Designing a small binder for a cupin

How can a small protein hold on to a surface that mixes charged, polar and greasy groups? Burying nonpolar side chains pays, but burying a charge without a partner costs. That is the problem posed by this cupin from Acidobacteriota, and the binder is a helical miniprotein of 68 residues. Every structure here is computed, and every verdict on binding comes from a prediction rather than a measurement.

Target sequence: MQNIEFIGTLELGGEISAVENKNARQLFNGVRRQIMEVTLSGEAVLPKHKAAEPITVLCLAGKGVFLAGEELQEEQILETGTLITLEANVPHEVIAKPGLRILVTKFKQDQS

Starting binder: SQPERDIRILRSLKDRIVASRDSGRPDNRLIASLMAQFRQVLPRVRKYPDPAVRDEGGTYLIFARGAI

This is the structural model for those sequences.
Amino acid sequence: MQNIEFIGTLELGGEISAVENKNARQLFNGVRRQIMEVTLSGEAVLPKHKAAEPITVLCLAGKGVFLAGEELQEEQILETGTLITLEANVPHEVIAKPGLRILVTKFKQDQS
Amino acid sequence: SQPERDIRILRSLKDRIVASRDSGRPDNRLIASLMAQFRQVLPRVRKYPDPAVRDEGGTYLIFARGAI
């Protein structure tokens, strides 16, 4: 029985290389969690939205701003190594300044 | 225009998916069906020449992959 799944070795820092100014790739999708790599460039903005699940966001490279709350009143600067957590159903917006690569882990509800 | 119609379709599908997902009784078969339709339209939007259309398409790509 194999208990470890190797996803890959993620690069920290470096240039934000993107063909499109917004992209995402799924690194893992399991019963309890999903891991996505999101790449933003060219001052891209992910407009105000919310997820049904709580998440963590780790900035792998670049700089930007993470805004949260009903009025986007909470602000966190994103830079390489910045790690934040966000509760389910909290509206948020992500602004690249000028580029970001972030790791988003979404924590799924246990289905019993 | 076709690009504008496709964006309106994606926006409507996203709104319906979110509404069911956030309700007290999510309809998972409906959500799966709407997501399938969403994924049928999305690749066209990513290829249109208008940068504003491709930018909104990028938001929907990120939504469809489950990152937001």
């Amino acid at each position: 029985m194999q208990n470890i799944e190797f996803i890959g070795t993620l690069e920290l820092g470096g240039e934000i290389s993107a063909v499109e100014n917004k992209n995402a790739r799924q690194l893992f999708n399991g019963v309890r969690r999903q891991i996505m790599e999101v790449t933003l460039s060219g001052e891209a903005v992910l407009p105000k939205h919310k997820a049904a699940e709580p998440i963590t966001v780790l900035c792998l490279a670049g700089k930007g701003v993470f805004l949260a709350g009903e009025e986007l009143q909470e602000e966190q600067i994103l830079e390489t190594g910045t790690l934040i957590t966000l509760e389910a159903n909290v509206p948020h917006e992500v602004i690249a300044k000028p580029g970001l690569r972030i790791l988003v882990t979404k924590f799924k509800q246990d289905q019993s | 225009s076709q690009p504008e119609r496709d964006i309106r379709i994606l926006r409507s599908l996203k709104d319906r998916i979110v509404a069911s997902r956030d309700s007290g009784r999510p309809d998972n078969r409906l959500i799966a069906s709407l997501m399938a339709q969403f994924r049928q339209v999305l690749p066209r939007v990513r290829k249109y020449p208008d940068p504003a259309v491709r930018d909104e398409g990028g938001t929907y790509l990120i939504f469809a992959r489950g990152a937001i």

The first candidate carries R46Y, in the binder's second helix, where Arg46 lies against the target's Glu20 and hydrogen-bonds to its Lys22 backbone. Could this cost the binder some grip? No, the predicted grip stays as before. Tyr46 finds no lasting partner, but new contacts at the binder's tail may compensate. The starting design stays.

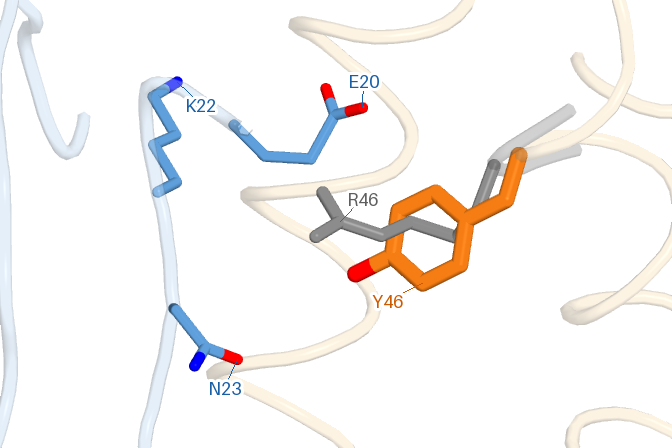
R46Y near target Glu20 and Lys22, with the old side chain gray, the new one orange and target residues blue. Here and below, any dashes link polar atoms that lie close in one sampled model; some don't hold up in repeat predictions, and the text doesn't count them.

Is R46P, which removes the same arginine, likely to gain or lose affinity? Likely neither. Proline makes no steady contact and is not kept, but the result suggests that the arginine's contacts are dispensable in this pose.

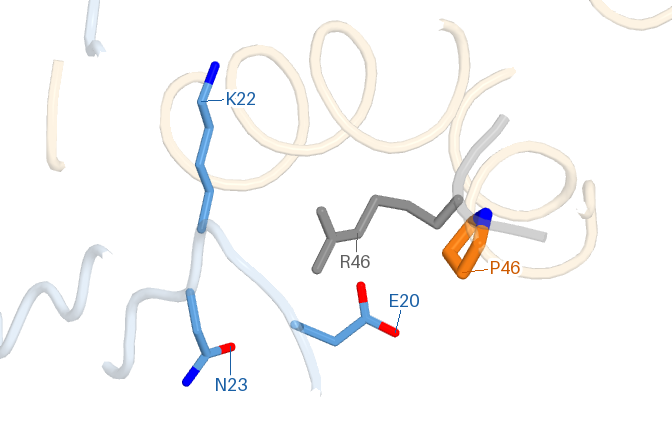
R46P near target Glu20, Lys22 and Asn23.

Next come D22A and I68E. The binder's Asp22, in the first helix, only grazes the target, while its terminal Ile68 rests on target His49. Gain, loss or neutral? Neutral, by prediction, and neither is kept. Ala22 has no partner, and Glu68 hydrogen-bonds to target Gln26 and Asn29, so the tail seems able to settle in more than one place.

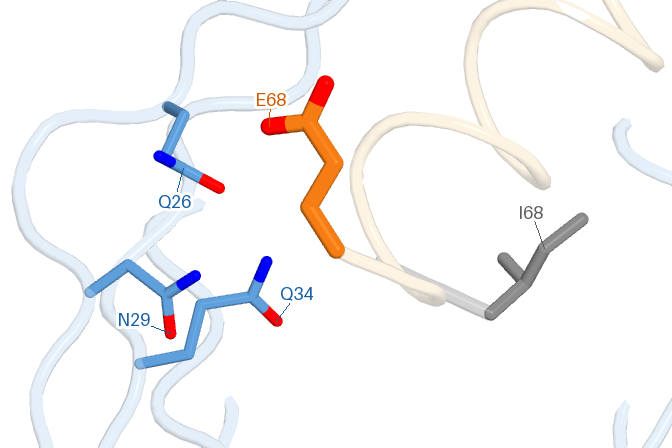
I68E with target Gln26, Asn29 and Gln34, the old binder overlaid on the new pose.

In the binder's third helix, Thr59 hydrogen-bonds to target Lys22. Is T59S predicted to strengthen or weaken binding? Neither. Serine keeps the hydroxyl and the bond, which probably explains the tie. Threonine stays.

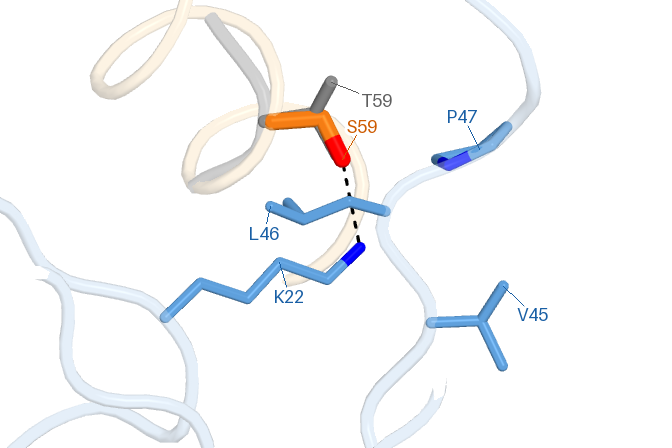
T59S with target Lys22, Leu46 and Pro47.

Now pair T59Q, at that same hydrogen bond, with G58S, where glycine only brushes target Lys22. Is this a worse binder than the best design so far? Yes, it is predicted to bind far worse, with no reliable pose. Glutamine may be too long, or serine poorly placed; the pair cannot tell us which.

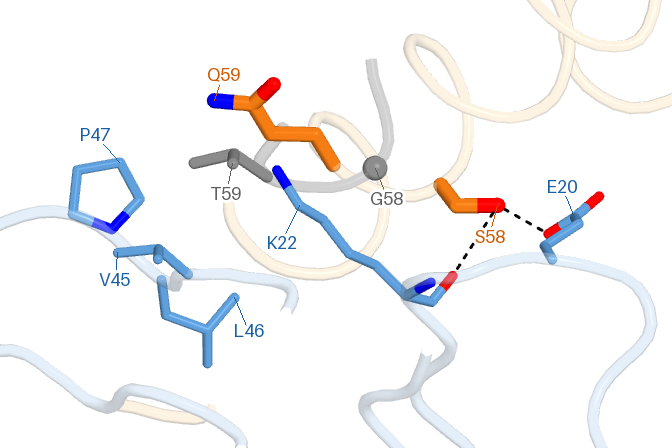
G58S and T59Q with target Glu20, Lys22 and Pro47.

Could R46L loosen the grip, by removing the arginine beside target Glu20 and Lys22? Yes, the predicted grip loosens sharply, and the model cannot place the binder with confidence. Since tyrosine and proline are tolerated here, the lost arginine contacts do not explain it.

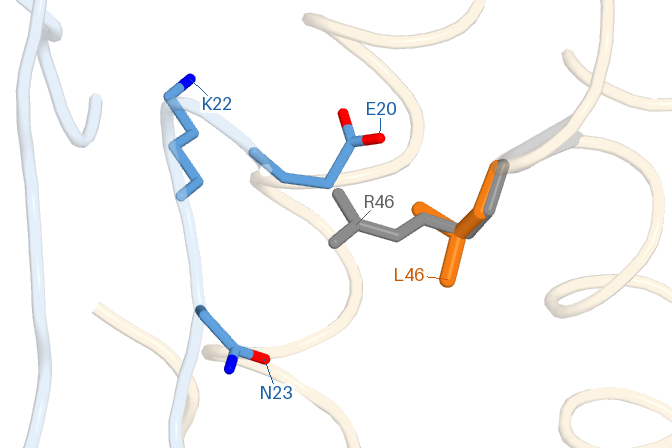
R46L overlaid on the earlier pose, near target Glu20 and Lys22.

Is G58L, replacing the glycine that just reaches target Lys22, likely to gain or lose affinity? Likely to gain a great deal. Leu58 packs against target Glu20 and Lys22, whose charged tips sit on nonpolar stems, and covering those stems plausibly helps. Leucine also favors a helix more than glycine does. The pose shifts: binder Arg46 forms a salt bridge with Glu20, and binder Phe63 meets target Pro47, while binder Asp55 gives up hydrogen bonds and Leu61 leaves the target. This becomes the best design so far.

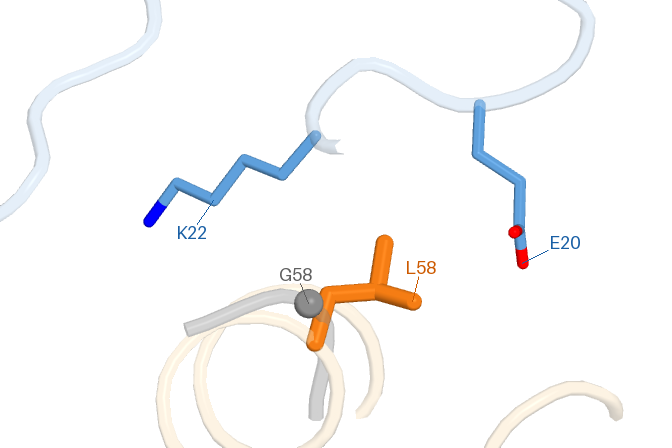
G58L with target Glu20 and Lys22.

The next candidate combines L58W, at the leucine covering those stems, with A67N, where the binder's tail alanine touches target Met36. Gain, loss or neutral? A large predicted loss, without a trustworthy pose. Tryptophan could be too bulky, or asparagine too polar beside methionine.

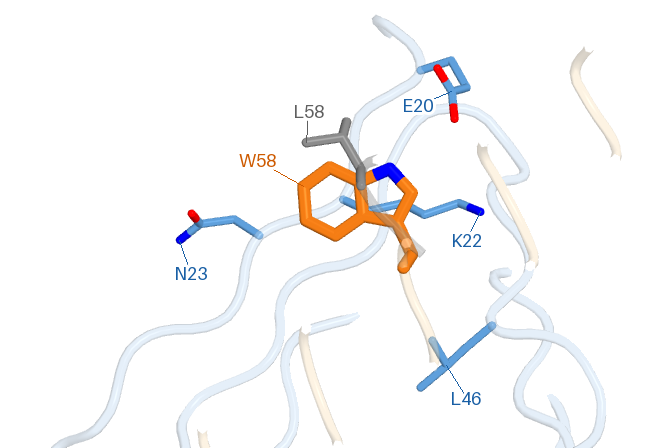
L58W with target Glu20, Lys22, Asn23 and Leu46.

Binder Arg46 now pairs with target Glu20. Is R46K predicted to strengthen or weaken binding? It stays about the same. Lysine preserves the salt bridge, so either positive side chain appears to serve. Arginine remains.

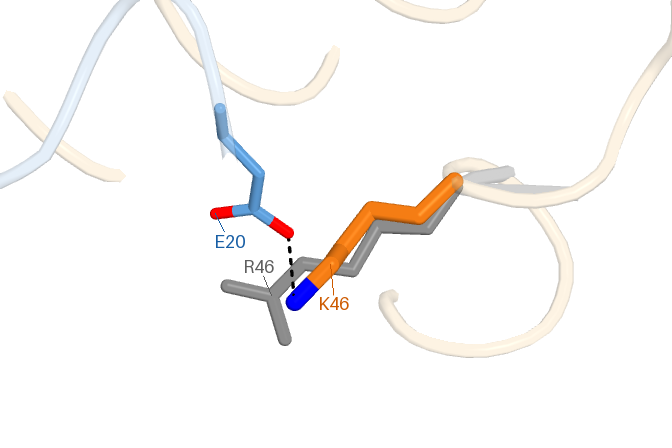
R46K with target Glu20.

Consider D22N and L58Y, where binder Asp22 rests on target Ala52 and Leu58 on Glu20 and Lys22. Is this a worse binder? Yes, it is predicted to bind worse. Both new residues keep the old partners, so the contacts alone offer no explanation.

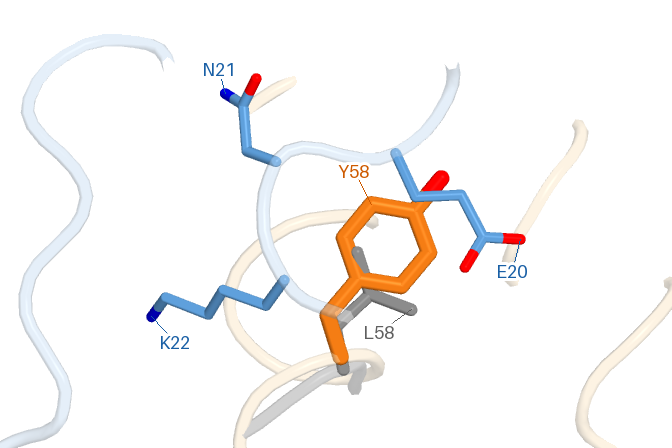
L58Y with target Glu20, Asn21 and Lys22.

Could L58F, at the same leucine, cost some grip when joined by P26H, at a binder loop proline touching target Gln111? Yes, the predicted grip loosens. Phe58 still covers Glu20 and Lys22, but His26 has no steady partner, and binder Asp22 leaves target Ala52. Either replacement could be responsible.

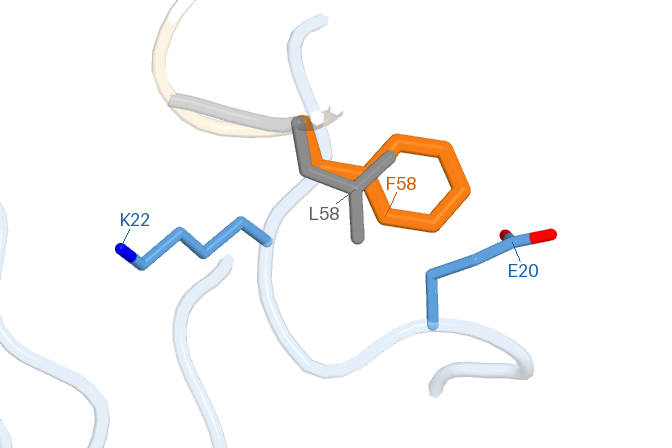
L58F with target Glu20 and Lys22.

Take R46K again, at the bridge to target Glu20, with A67I, at the alanine on target Met36. Is affinity likely to rise or fall? Likely to fall steeply. The bridge survives and Ile67 reaches target Ala24 as well as Met36, but binder Ile62 loses target Asn23. Because R46K alone is neutral, suspicion falls on isoleucine, whose branched bulk may disturb the packing nearby.

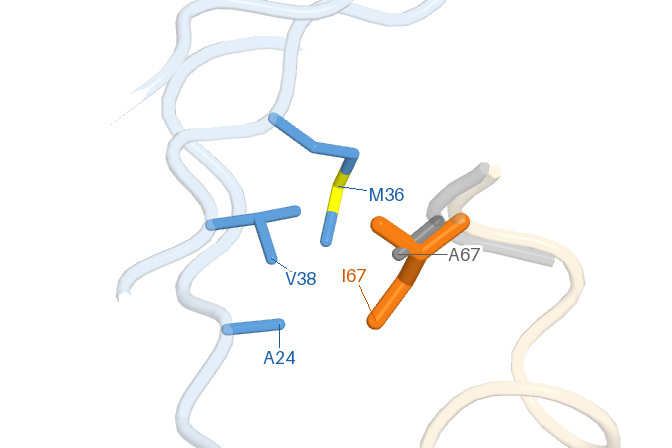
A67I with target Ala24, Met36 and Val38.

Now L58Y, over target Glu20 and Lys22, comes with I68V. In the best design so far, Ile68 touches target Val104, and its backbone hydrogen-bonds to target His49 and His92. Gain, loss or neutral? A predicted loss. Tyr58 keeps its partners; Val68 adds target Val38 but loses the His92 bond, and binder Arg21 approaches the like charge of target Lys106. Every candidate with an aromatic residue at 58 fares worse, hinting that leucine fits better, though each carries a second replacement.

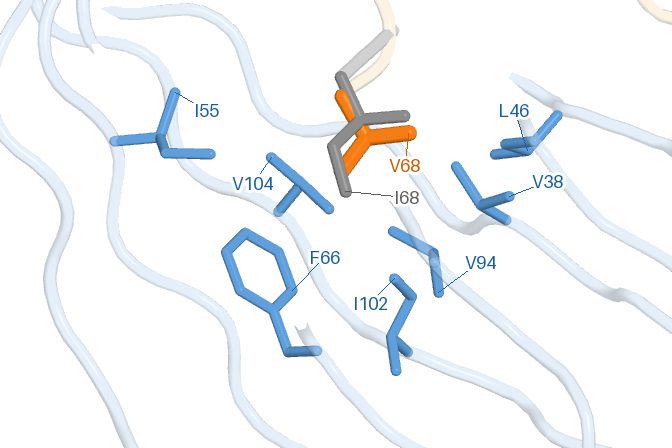
I68V with target Val38, Ile55 and Val104.

Binder Ile62, in the third helix, nestles among target Lys22, Asn23, Ala24 and Leu46, while binder Asp22 touches Ala52. Are I62E and D22W together predicted to strengthen or weaken binding? To weaken it greatly, leaving no dependable pose. Burying a carboxylate in that largely nonpolar spot is a plausible cause, although the tryptophan may contribute.

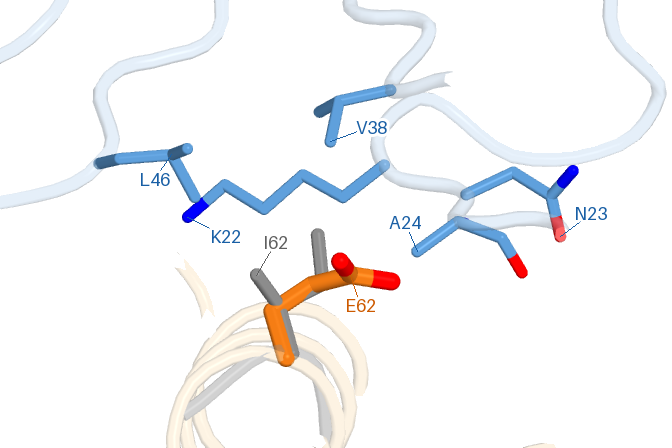
I62E overlaid on the earlier pose, with target Lys22, Asn23, Ala24 and Leu46.

Along the same helix, binder Leu61 has no steady partner and Arg65 hydrogen-bonds to the backbone of target Ala24. Is the binder worse after L61N and R65M? No, it is predicted to bind better, and both are carried forward. Asn61 stays clear of the target, while Met65 packs against Ala24 and Met36. That nonpolar contact may help, but neither replacement is tested alone.

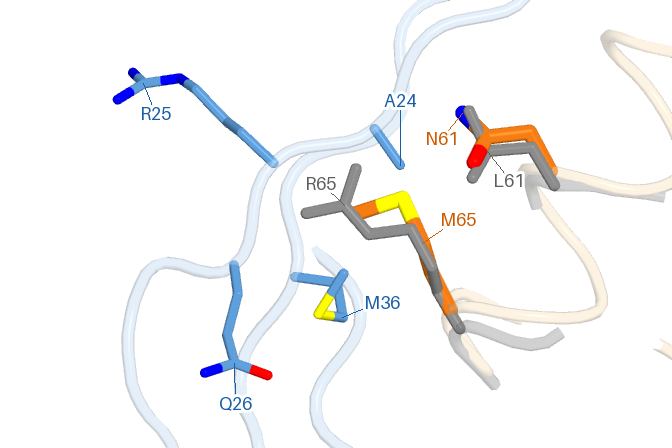
R65M and L61N with target Ala24, Gln26 and Met36.

Could R39E and P43D, at two positions in the binder's second helix without steady target contacts, cost some grip? No, the predicted grip holds. Neither acid engages the target, which probably explains the indifference, although binder Asp22 now lies near the like-charged target Glu53. Neither is kept.

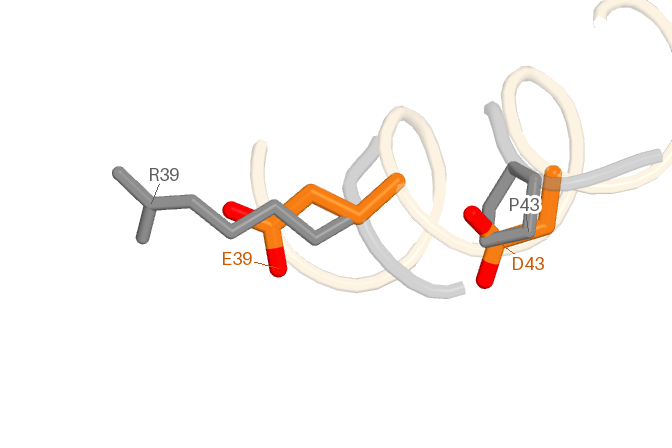
R39E and P43D, with no target residue close enough to draw.

Binder Tyr60 has no lasting partner, while Met65 lies on target Ala24 and Met36. With Y60L and M65K, is affinity likely to rise or fall? It probably holds, and the pair is not adopted. Leu60 makes no steady contact, and Lys65 restores the hydrogen bond to the Ala24 backbone. That cautions against crediting methionine alone for the earlier gain.

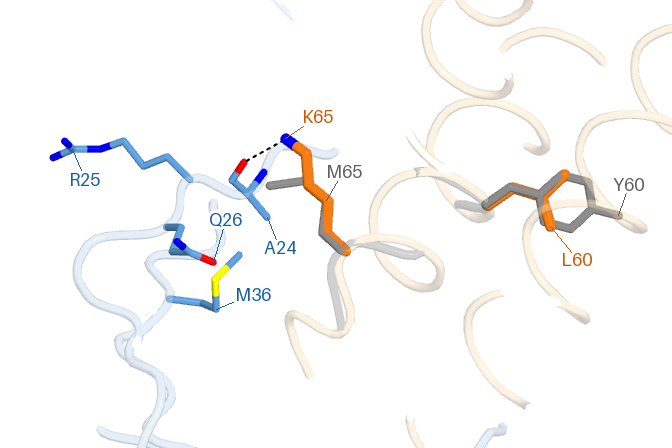
M65K and Y60L with target Ala24, Gln26 and Met36.

The best design overall carries G58L, L61N and R65M. Its modelled interface is confident, and it is predicted to bind far better than the start.

Final binder: SQPERDIRILRSLKDRIVASRDSGRPDNRLIASLMAQFRQVLPRVRKYPDPAVRDEGLTYNIFAMGAI

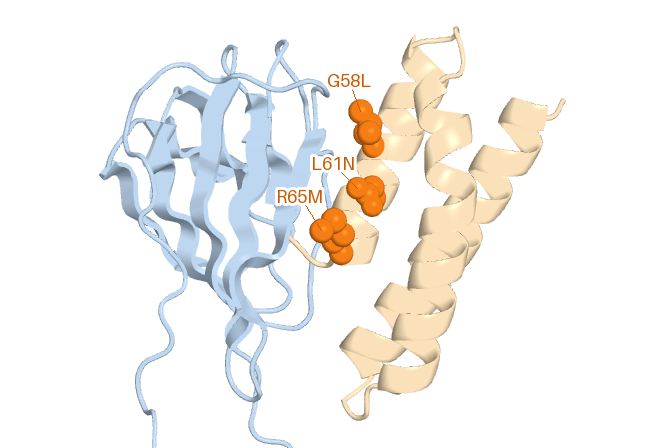
The final complex, with the target pale blue, the binder pale orange and the changed side chains as orange spheres.

What, then, does this target want? The predictions favor an interface carried by the binder's third helix and tail. The clearest preference is leucine at 58, over the stems of target Glu20 and Lys22. Around it, binder Asp55 and a small hydroxyl residue at 59 meet the charge of Lys22, while arginine or lysine at 46 pairs with Glu20. The favored design keeps nonpolar Ile62 against target Ala24 and Leu46, and Phe63 against target Pro47 and His49. Binder position 65 accepts methionine or, apparently, lysine. In the tail, small Ala67 sits on target Met36, and the backbones of Gly66 and Ile68 bond to target Lys106, His49 and His92.

The predictions argue against enlarging binder position 67 and, in the starting pose, against leucine at 46. More tentatively, since these come only in pairs, they disfavor aromatic rings at 58, glutamine at 59 and a negative charge at 62.